# Reshaping a helical minibinder for nucleoside 2-deoxyribosyltransferase

The starting design was an 84-residue minibinder that laid two helices against its target, nucleoside 2-deoxyribosyltransferase. All structures and binding changes described here came from computational prediction, not from measurement.

Target sequence: MKTKIYIAGPMSGLPEFNRHNFHLVDALLTKAGNVVLNPAILPDGLSQPEYMDICCAMVRCADALFMLNDWEKSEGAMAEYHLAKKLGKSILIQGEDDIPKVVEQRKIIVKVCQVYGASHHYLPSIDGGTMVCECGAWK

Starting binder: GLEELEKYLAELQDALVRFKRRNKNYKKEMKEEVDELIEAGKADDQDVKIVKVYGDSIYYTAIYIEQTKIRIKLAKKAIKKAKQ

This is the structural model for those sequences.
């Protein structure tokens, strides 16, 4: 299942509502294999409460938020940030975090550790390349 | 008042630094993207879209830069007048 990423950032008071920055990040995230929830595709003419209702629904659907430059100066982006934090979603910041890439997900089979009886206790391997438990499990 | 104008000028000067840095980074990132496509010898529709949206970002950031320069010039003029 692909990661769903909502793009948050300032729009009001900027030329063309800063759409270019939303679309740039959208294109990069899409190329990397993510599903992108981009508020910049919403039509003009909605009321502010209607924009917020739709955008909050996108935030609730997302796995992570990608925060655009100057997001801290936007009341809407700050509201979305706080909602995402409360919902336990990941936060990525333009210019600080890399674009997430889709990786082939291995099925994580949660097995009871035969040595510890519940959770595995991972320690670095001798070569330092993997983390291994005494039971033979690795990550 | 004068104090507010000086705060506004400082914010504009900071914004100008940030916009110039961002535009420099966009240009570098676009060049890297184009260089990768040339080395690969191919570009699909998504590759073309990425280069286009970098171009848009560079264009609009240049507008932000010029607007900020104008606002700085006007703020400095207003501050000079308020000190007379």
């Amino acid at each position: 299942m692909k990661t769903k990423i909502y793009i948050a950032g300032p729009m009001s008071g900027l030329p063309e509502f800063n759409r270019h920055n939303f679309h740039l990040v959208d294109a990069l995230l899409t190329k990397a294999g993510n599903v992108v929830l981009n508020p910049a595709i919403l039509p003009d003419g909605l009321s502010q409460p209607e924009y917020m209702d739709i955008c909050c629904a996108m935030v609730r659907c997302a796995d992570a938020l990608f925060m655009l430059n100057d997001w801290e100066k936007s009341e809407g982006a700050m509201a979305e940030y706080h909602l995402a934090k409360k919902l336990g979603k990941s936060i990525l910041i333009q210019g600080e975090d890399d674009i997430p890439k889709v990786v082939e997900q291995r099925k994580i089979i949660v097995k009871v550790c035969q040595v510890y009886g519940a959770s595995h206790h991972y320690l670095p391997s001798i070569d330092g390349g993997t983390m291994v438990c005494e039971c033979g499990a690795w990550k | 008042g004068l104090e507010e104008l000086e705060k506004y000028l400082a914010e504009l000067q900071d914004a100008l630094v940030r916009f110039k840095r961002r535009n420099k980074n966009y240009k570098k990132e676009m060049k890297e993207e184009v260089d990768e496509l040339i080395e690969a010898g191919k570009a699909d529709d998504q590759d073309v879209k990425i280069v286009k949206v970098y171009g848009d970002s560079i264009y609009y950031t240049a507008i932000y830069i010029e607007q900020t320069k104008i606002r700085i010039k006007l703020a400095k003029k207003a501050i000079k007048k308020a000190k007379q």

The binder's second helix supplied most of the contacts. Its Ile50, Val53 and Tyr54 rested on a helical stretch of the target containing Leu24, Ala27 and Leu28. At one end, binder Gln46 and Asp47 met the target's Lys31, and at the other, binder Ser57, Tyr60 and Tyr64 gathered around the target's His20. From the first helix, Tyr26 reached the target's Leu24, while Arg18 and Arg22 formed salt bridges with Asp70 in a target loop.

Each candidate was built on the best design so far, called the reference, and compared with it.

## The middle of the second helix

Given V53L, the first candidate was expected to surpass the starting design in binding the target. Valine had touched the target's Leu24, and the longer leucine reached His23 as well. The binder shifted, and its Glu33 picked up a salt bridge with target Lys31. Leucine suits a helix better than valine does and probably covered this patch more fully. The candidate became the reference.

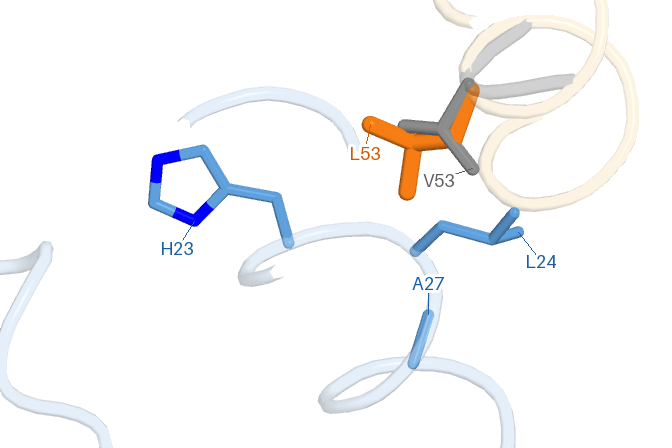
V53L beside His23, Leu24 and Ala27, with the old binder laid onto the new pose; in the close-ups, old side chains are gray, new ones orange and target residues blue. Here and below, any dashes link polar atoms that lie close in one sampled model; only those that persist from model to model count as bonds in the text.

Carrying R18H and Y54F, the binder was severely impaired in predicted binding relative to the reference, and had no reliable placement on the target. On the first helix, Arg18 had paired with target Asp70, despite lying near the like-charged Lys73. On the second, Tyr54 had leaned on target Leu24. Histidine is shorter than arginine and mostly uncharged, while phenylalanine lacks tyrosine's hydroxyl, but the damage could not be assigned to either change.

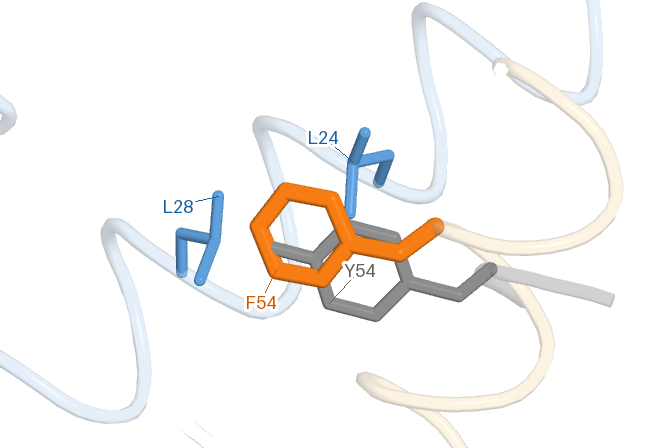
Y54F with the target's Leu24 and Leu28.

The S57P candidate looked, honestly, like a big step backward in the prediction. In this reference, Ser57 only grazed the target's His20, Asn21 and Leu24, yet the proline version found no convincing pose. Proline cannot donate a backbone hydrogen bond, so it may have disturbed the helix that carried most of the interface.

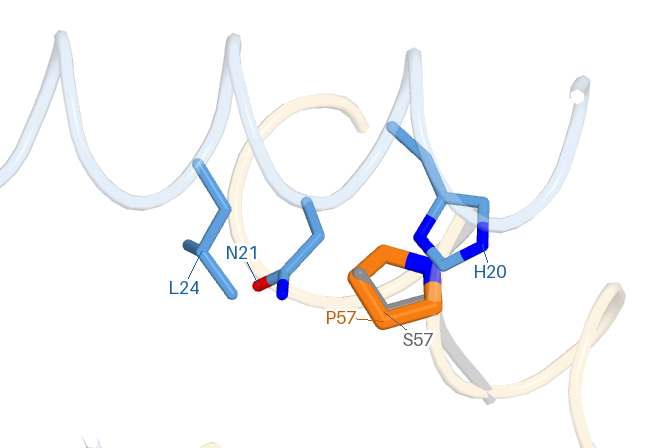
S57P laid onto the earlier design's pose, near target His20, Asn21 and Leu24.

L53M made modelled binding much weaker. Leucine had fitted against the target's His23 and Leu24, whereas with methionine the complex could not be placed with confidence. Both side chains are hydrophobic, so the compact, branched shape of leucine may have mattered as much as its greasiness.

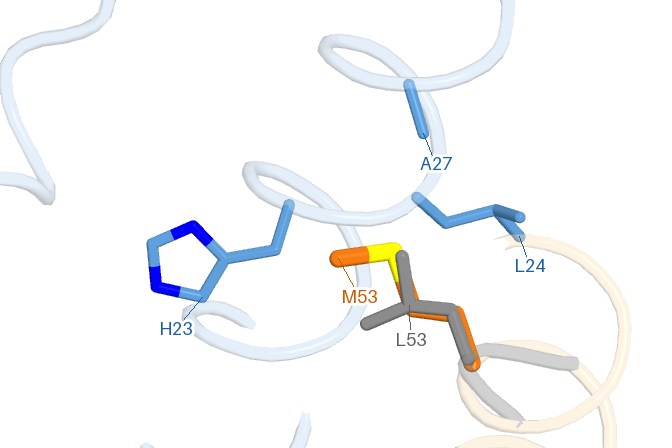
L53M laid onto the earlier design's pose, with target His23, Leu24 and Ala27.

## The face of the first helix

Once E33Y was made, the predicted interaction with the target was strengthened. The binder gave up the salt bridge from Glu33 to target Lys31 for a tyrosine that merely brushed Leu28 and Lys31. Elsewhere, Asp44 in the binder's loop paired with that lysine, and binder Tyr26 settled against target His20. The benefit may have come from these adjustments more than from the new ring itself. E33Y was carried forward.

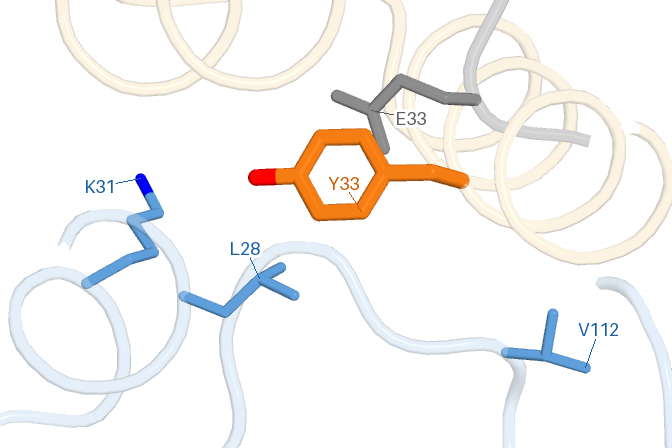
E33Y with the target's Leu28, Lys31 and Val112.

With Y26F, the computed association seemed to hold. Tyr26 had lain against the target's His20 and Leu24 and hydrogen bonded to Asn21, while phenylalanine kept only the Leu24 contact. That suggested the ring on Leu24 was the more useful part at this stage. With nothing gained, the reference kept its tyrosine.

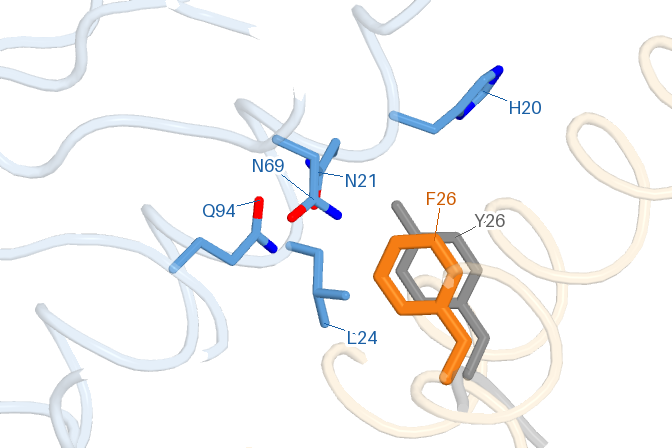
Y26F among target His20, Asn21, Leu24, Asn69 and Gln94.

Given F19Y and L37Y, the candidate was expected to roughly equal the reference in binding. Binder Phe19 had rested on target Phe17, whereas the tyrosine just skimmed Asp70. Position 37 made no lasting contact with either side chain. The binder's Tyr60 gained packing on target Pro15, while its Tyr26 and Ser57 lost theirs on His20. These changes may have offset one another, and neither substitution was kept.

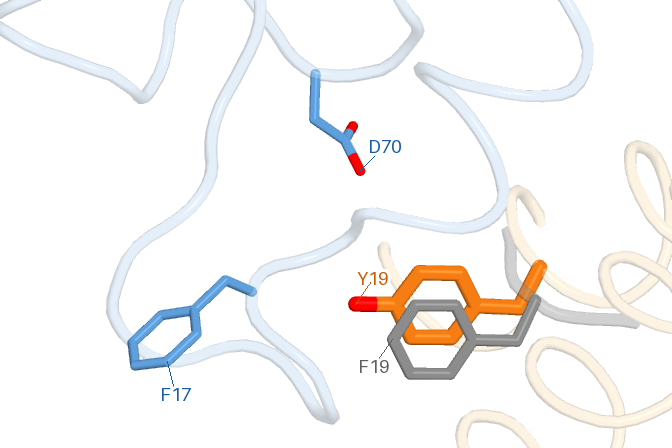
F19Y with the target's Phe17 and Asp70.

## Along the target's helix, from His20 to Lys31

Carrying I50R, the binder was predicted to be badly impaired next to the reference, with no trustworthy pose. Ile50, on the second helix, had nestled against the target's Ala27, Leu28 and Lys31. Arginine would put a long, positively charged side chain on a largely nonpolar patch beside a lysine, a plausible mismatch in both shape and charge.

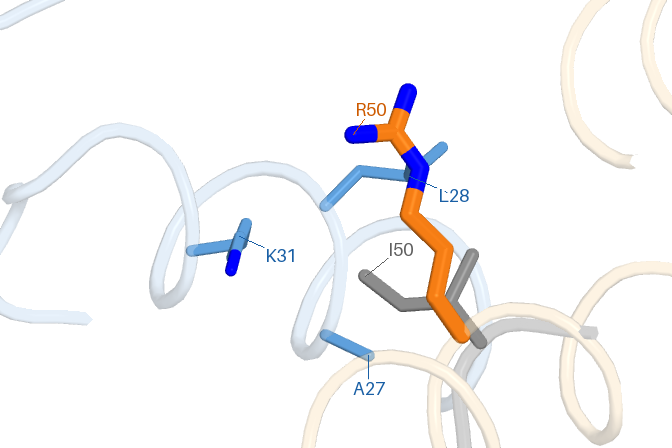
I50R laid onto the earlier design's pose, against target Ala27, Leu28 and Lys31.

S57P, tried again now that the reference contained Tyr33, looked like a step backward in computed binding. Ser57 by then both touched and hydrogen bonded to target His20, while proline made only glancing contact with Leu24. Binder Asp56 took over the interactions with His20, and binder Tyr26 lost its packing there but bonded to target Asn69. This rearrangement apparently did not make up for the lost serine or the likely strain in the helix.

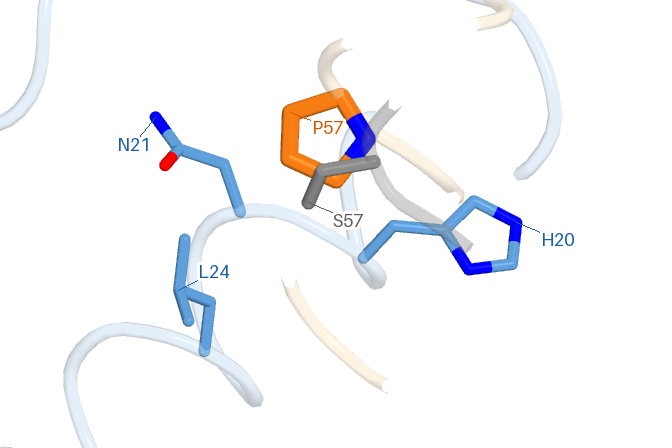
S57P with the target's His20, Asn21 and Leu24.

L53K together with S57N made predicted binding far weaker and left the binder's position uncertain. Lysine brought a charge to where leucine had covered the target's His23 and Leu24, and asparagine added bulk where serine had fitted against His20. Either could have been responsible.

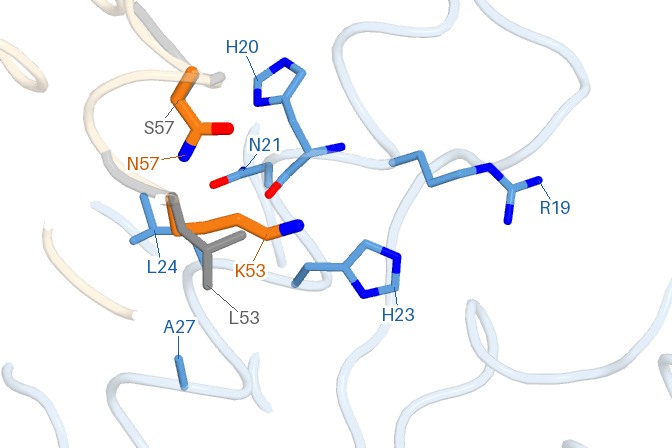
L53K and S57N laid onto the earlier design's pose, with target Arg19, His20, Asn21, His23, Leu24 and Ala27.

Once I50W was made, the modelled interaction was severely undermined, and no dependable pose emerged. Tryptophan is hydrophobic, but it was probably too large for the spot isoleucine had filled among the target's Ala27, Leu28 and Lys31. Taken with I50R, this suggested that the site had little room to spare.

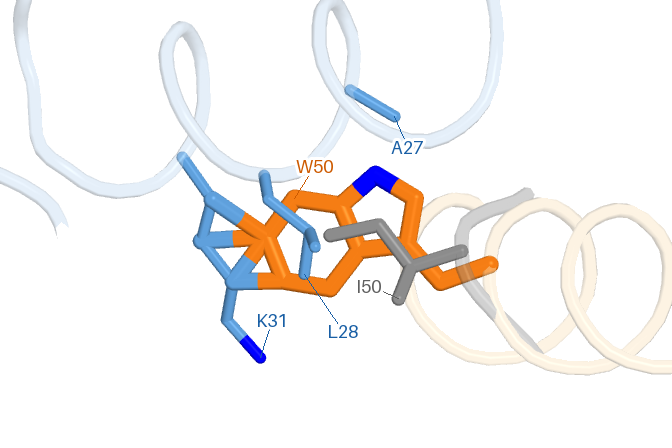
I50W with the target's Ala27, Leu28 and Lys31.

## Facing the target's loops

With R22N and Q67N, the predicted association seemed to improve. On the first helix, Asn22 kept arginine's packing on target Asn69 and replaced the salt bridge to Asp70 with a hydrogen bond. On the second, Asn67 lightly touched target Pro15, where glutamine had made no regular contact. Binder Asp14 also gained a salt bridge with target Lys73, while binder Arg18 and Tyr26 gained packing on Asp70 and Asn21, respectively. A shorter residue at 22 may have let the first helix settle more snugly, although the two substitutions were not tested apart. Both entered the reference.

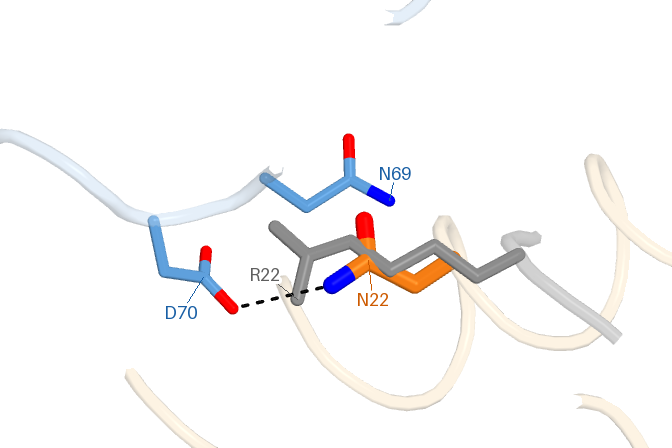
R22N beside the target's Asn69 and Asp70.

Given F19T, the candidate was expected to fall short of the reference in binding. In this reference, binder Phe19 lay against target Leu14, and the small threonine kept no contact. The pose moved, and although binder Tyr64 gained packing on target Phe17, it lost its hydrogen bond to Asn18. Binder Tyr26 also lost its bond to target Asn69, and Tyr60 came off Glu16. Since tyrosine at 19 had been tolerated in an earlier pair, a large ring there may have helped to seat the binder.

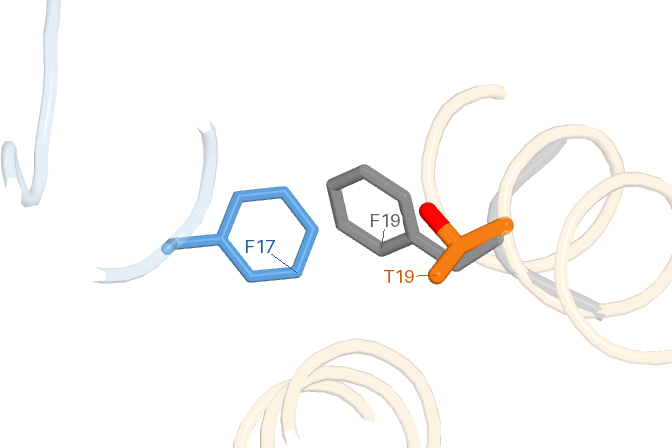
F19T near target Phe17, with the old binder laid onto the new pose.

## The charged rim

Carrying D47Y and I50L, the binder was greatly impaired in computed binding and had no credible pose. Both changes fell early in the second helix. Tyrosine removed the charge with which Asp47 had paired with target Lys31, and leucine moved the branch point of the side chain that had packed on Ala27, Leu28 and Lys31. The pairing left open whether leucine alone would have been tolerated.

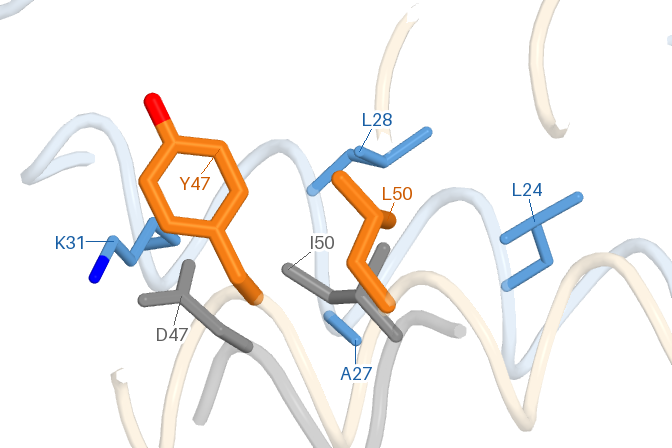
I50L and D47Y laid onto the earlier design's pose, with target Leu24, Ala27, Leu28 and Lys31.

The candidate with D14N and Q46H honestly looked like a major step backward in predicted binding. On the first helix, neutral Asn14 lost the salt bridge that aspartate had made with target Lys73. On the second, His46 scarcely reached target Lys31, on which glutamine had rested. The binder shifted, perhaps because its hold on both lysines had loosened at once, though the share of each substitution was unknown.

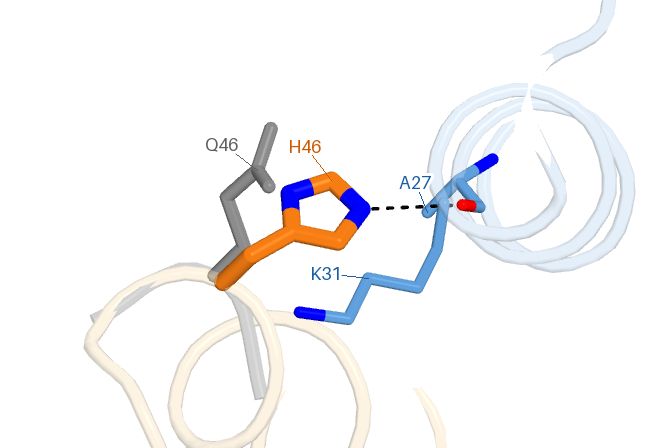
Q46H near target Ala27 and Lys31, with the old binder laid onto the new pose.

## Around and along the second helix

K49T with Y59K made modelled binding stronger. Neither of these second-helix positions had a consistent contact with the target before or after, so the contacts did not explain the gain. An indirect effect on the helix or its surface charge was possible. The pair was carried forward.

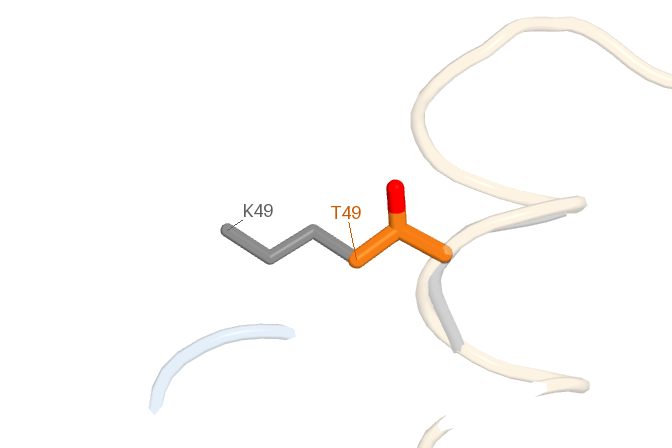
K49T, with no target residue close enough to be drawn.

Once Y64Q was made, the predicted interaction was undermined. Binder Tyr64 had packed against the target's Leu14 and Pro15 and hydrogen bonded to Asn18 and His20. Glutamine exchanged all of that for contact with Phe17. Tyrosine probably suited this loop because it offered both a broad ring and a polar tip.

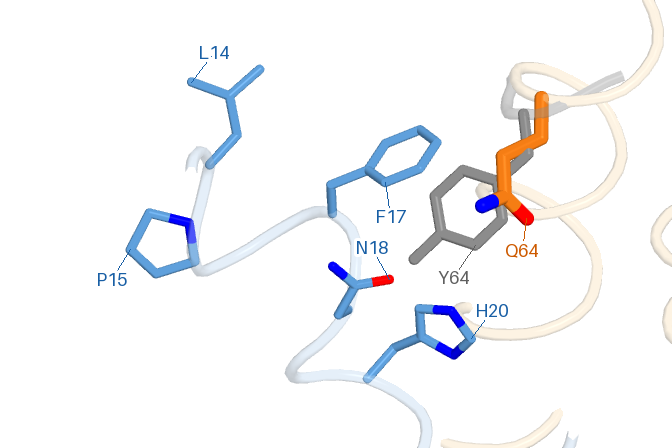
Y64Q among target Leu14, Pro15, Phe17, Asn18 and His20.

With Y26F and S57Q, the computed association seemed to deteriorate. Binder Phe26 stayed on target Leu24 and reached Gln94, but lost tyrosine's packing on His20 and its hydrogen bonds to Asn21 and Asn69. Binder Gln57 left His20 to bond with the backbone of target Asn21 and lie against Asn21 and Leu24, while binder Tyr54 gained contact with Leu28. Withdrawing from His20 at both positions may have been the cost. Y26F alone had been neutral, which cast suspicion on S57Q, but that comparison had used an earlier reference.

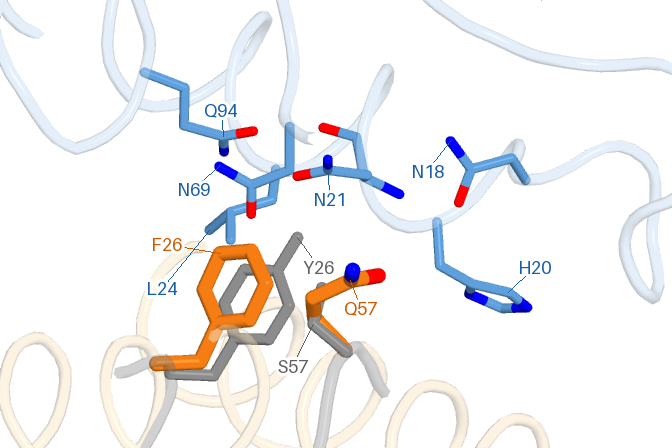
Y26F and S57Q with target Asn18, His20, Asn21, Leu24, Asn69 and Gln94.

## What this target wants from a binder

The best design combined R22N, E33Y, K49T, V53L, Y59K and Q67N. Its interface was modelled with confidence, and it was predicted to bind far better than the starting design.

Final binder: GLEELEKYLAELQDALVRFKRNNKNYKKEMKEYVDELIEAGKADDQDVTIVKLYGDSIKYTAIYIENTKIRIKLAKKAIKKAKQ

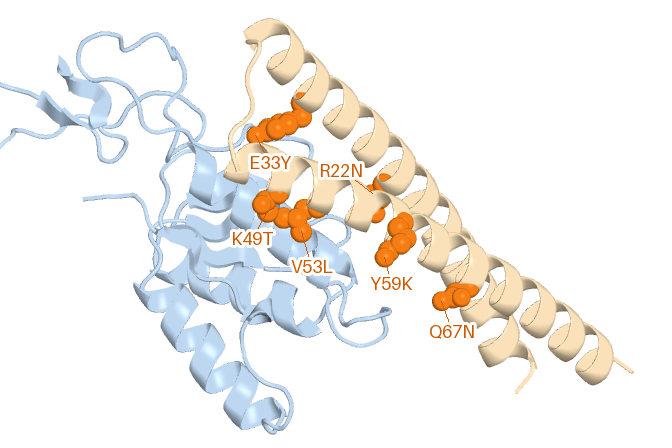
The whole final complex, with the target in pale blue, the binder in pale orange and side chains that differ from the start as orange spheres.

The predictions favored medium-sized, branched hydrophobic residues against the target's helix, namely Ile50 on Ala27 and Leu28, and Leu53 on His23 and Leu24. Aromatic rings at binder positions 26 and 54 also covered Leu24. Around the target's His20 and the neighboring loop, the favored binder had a small, hydrogen-bonding Ser57, tyrosines at 60 and 64, and a large ring at 19.

At the edges, the preferred design met the target's lysines with acids, placing Asp44 and Asp47 at Lys31 and Asp14 at Lys73, while its Arg18 and Asn22 engaged Asp70. Support for these positions came from contacts and paired substitutions, so their individual worth remained uncertain. Salt bridges were not all indispensable, since those from binder positions 22 and 33 were given up in candidates that ranked better.

The predictions argued against arginine or tryptophan at binder position 50, methionine at 53 and proline at 57, and against trading the rings at 19 and 64 for smaller polar side chains.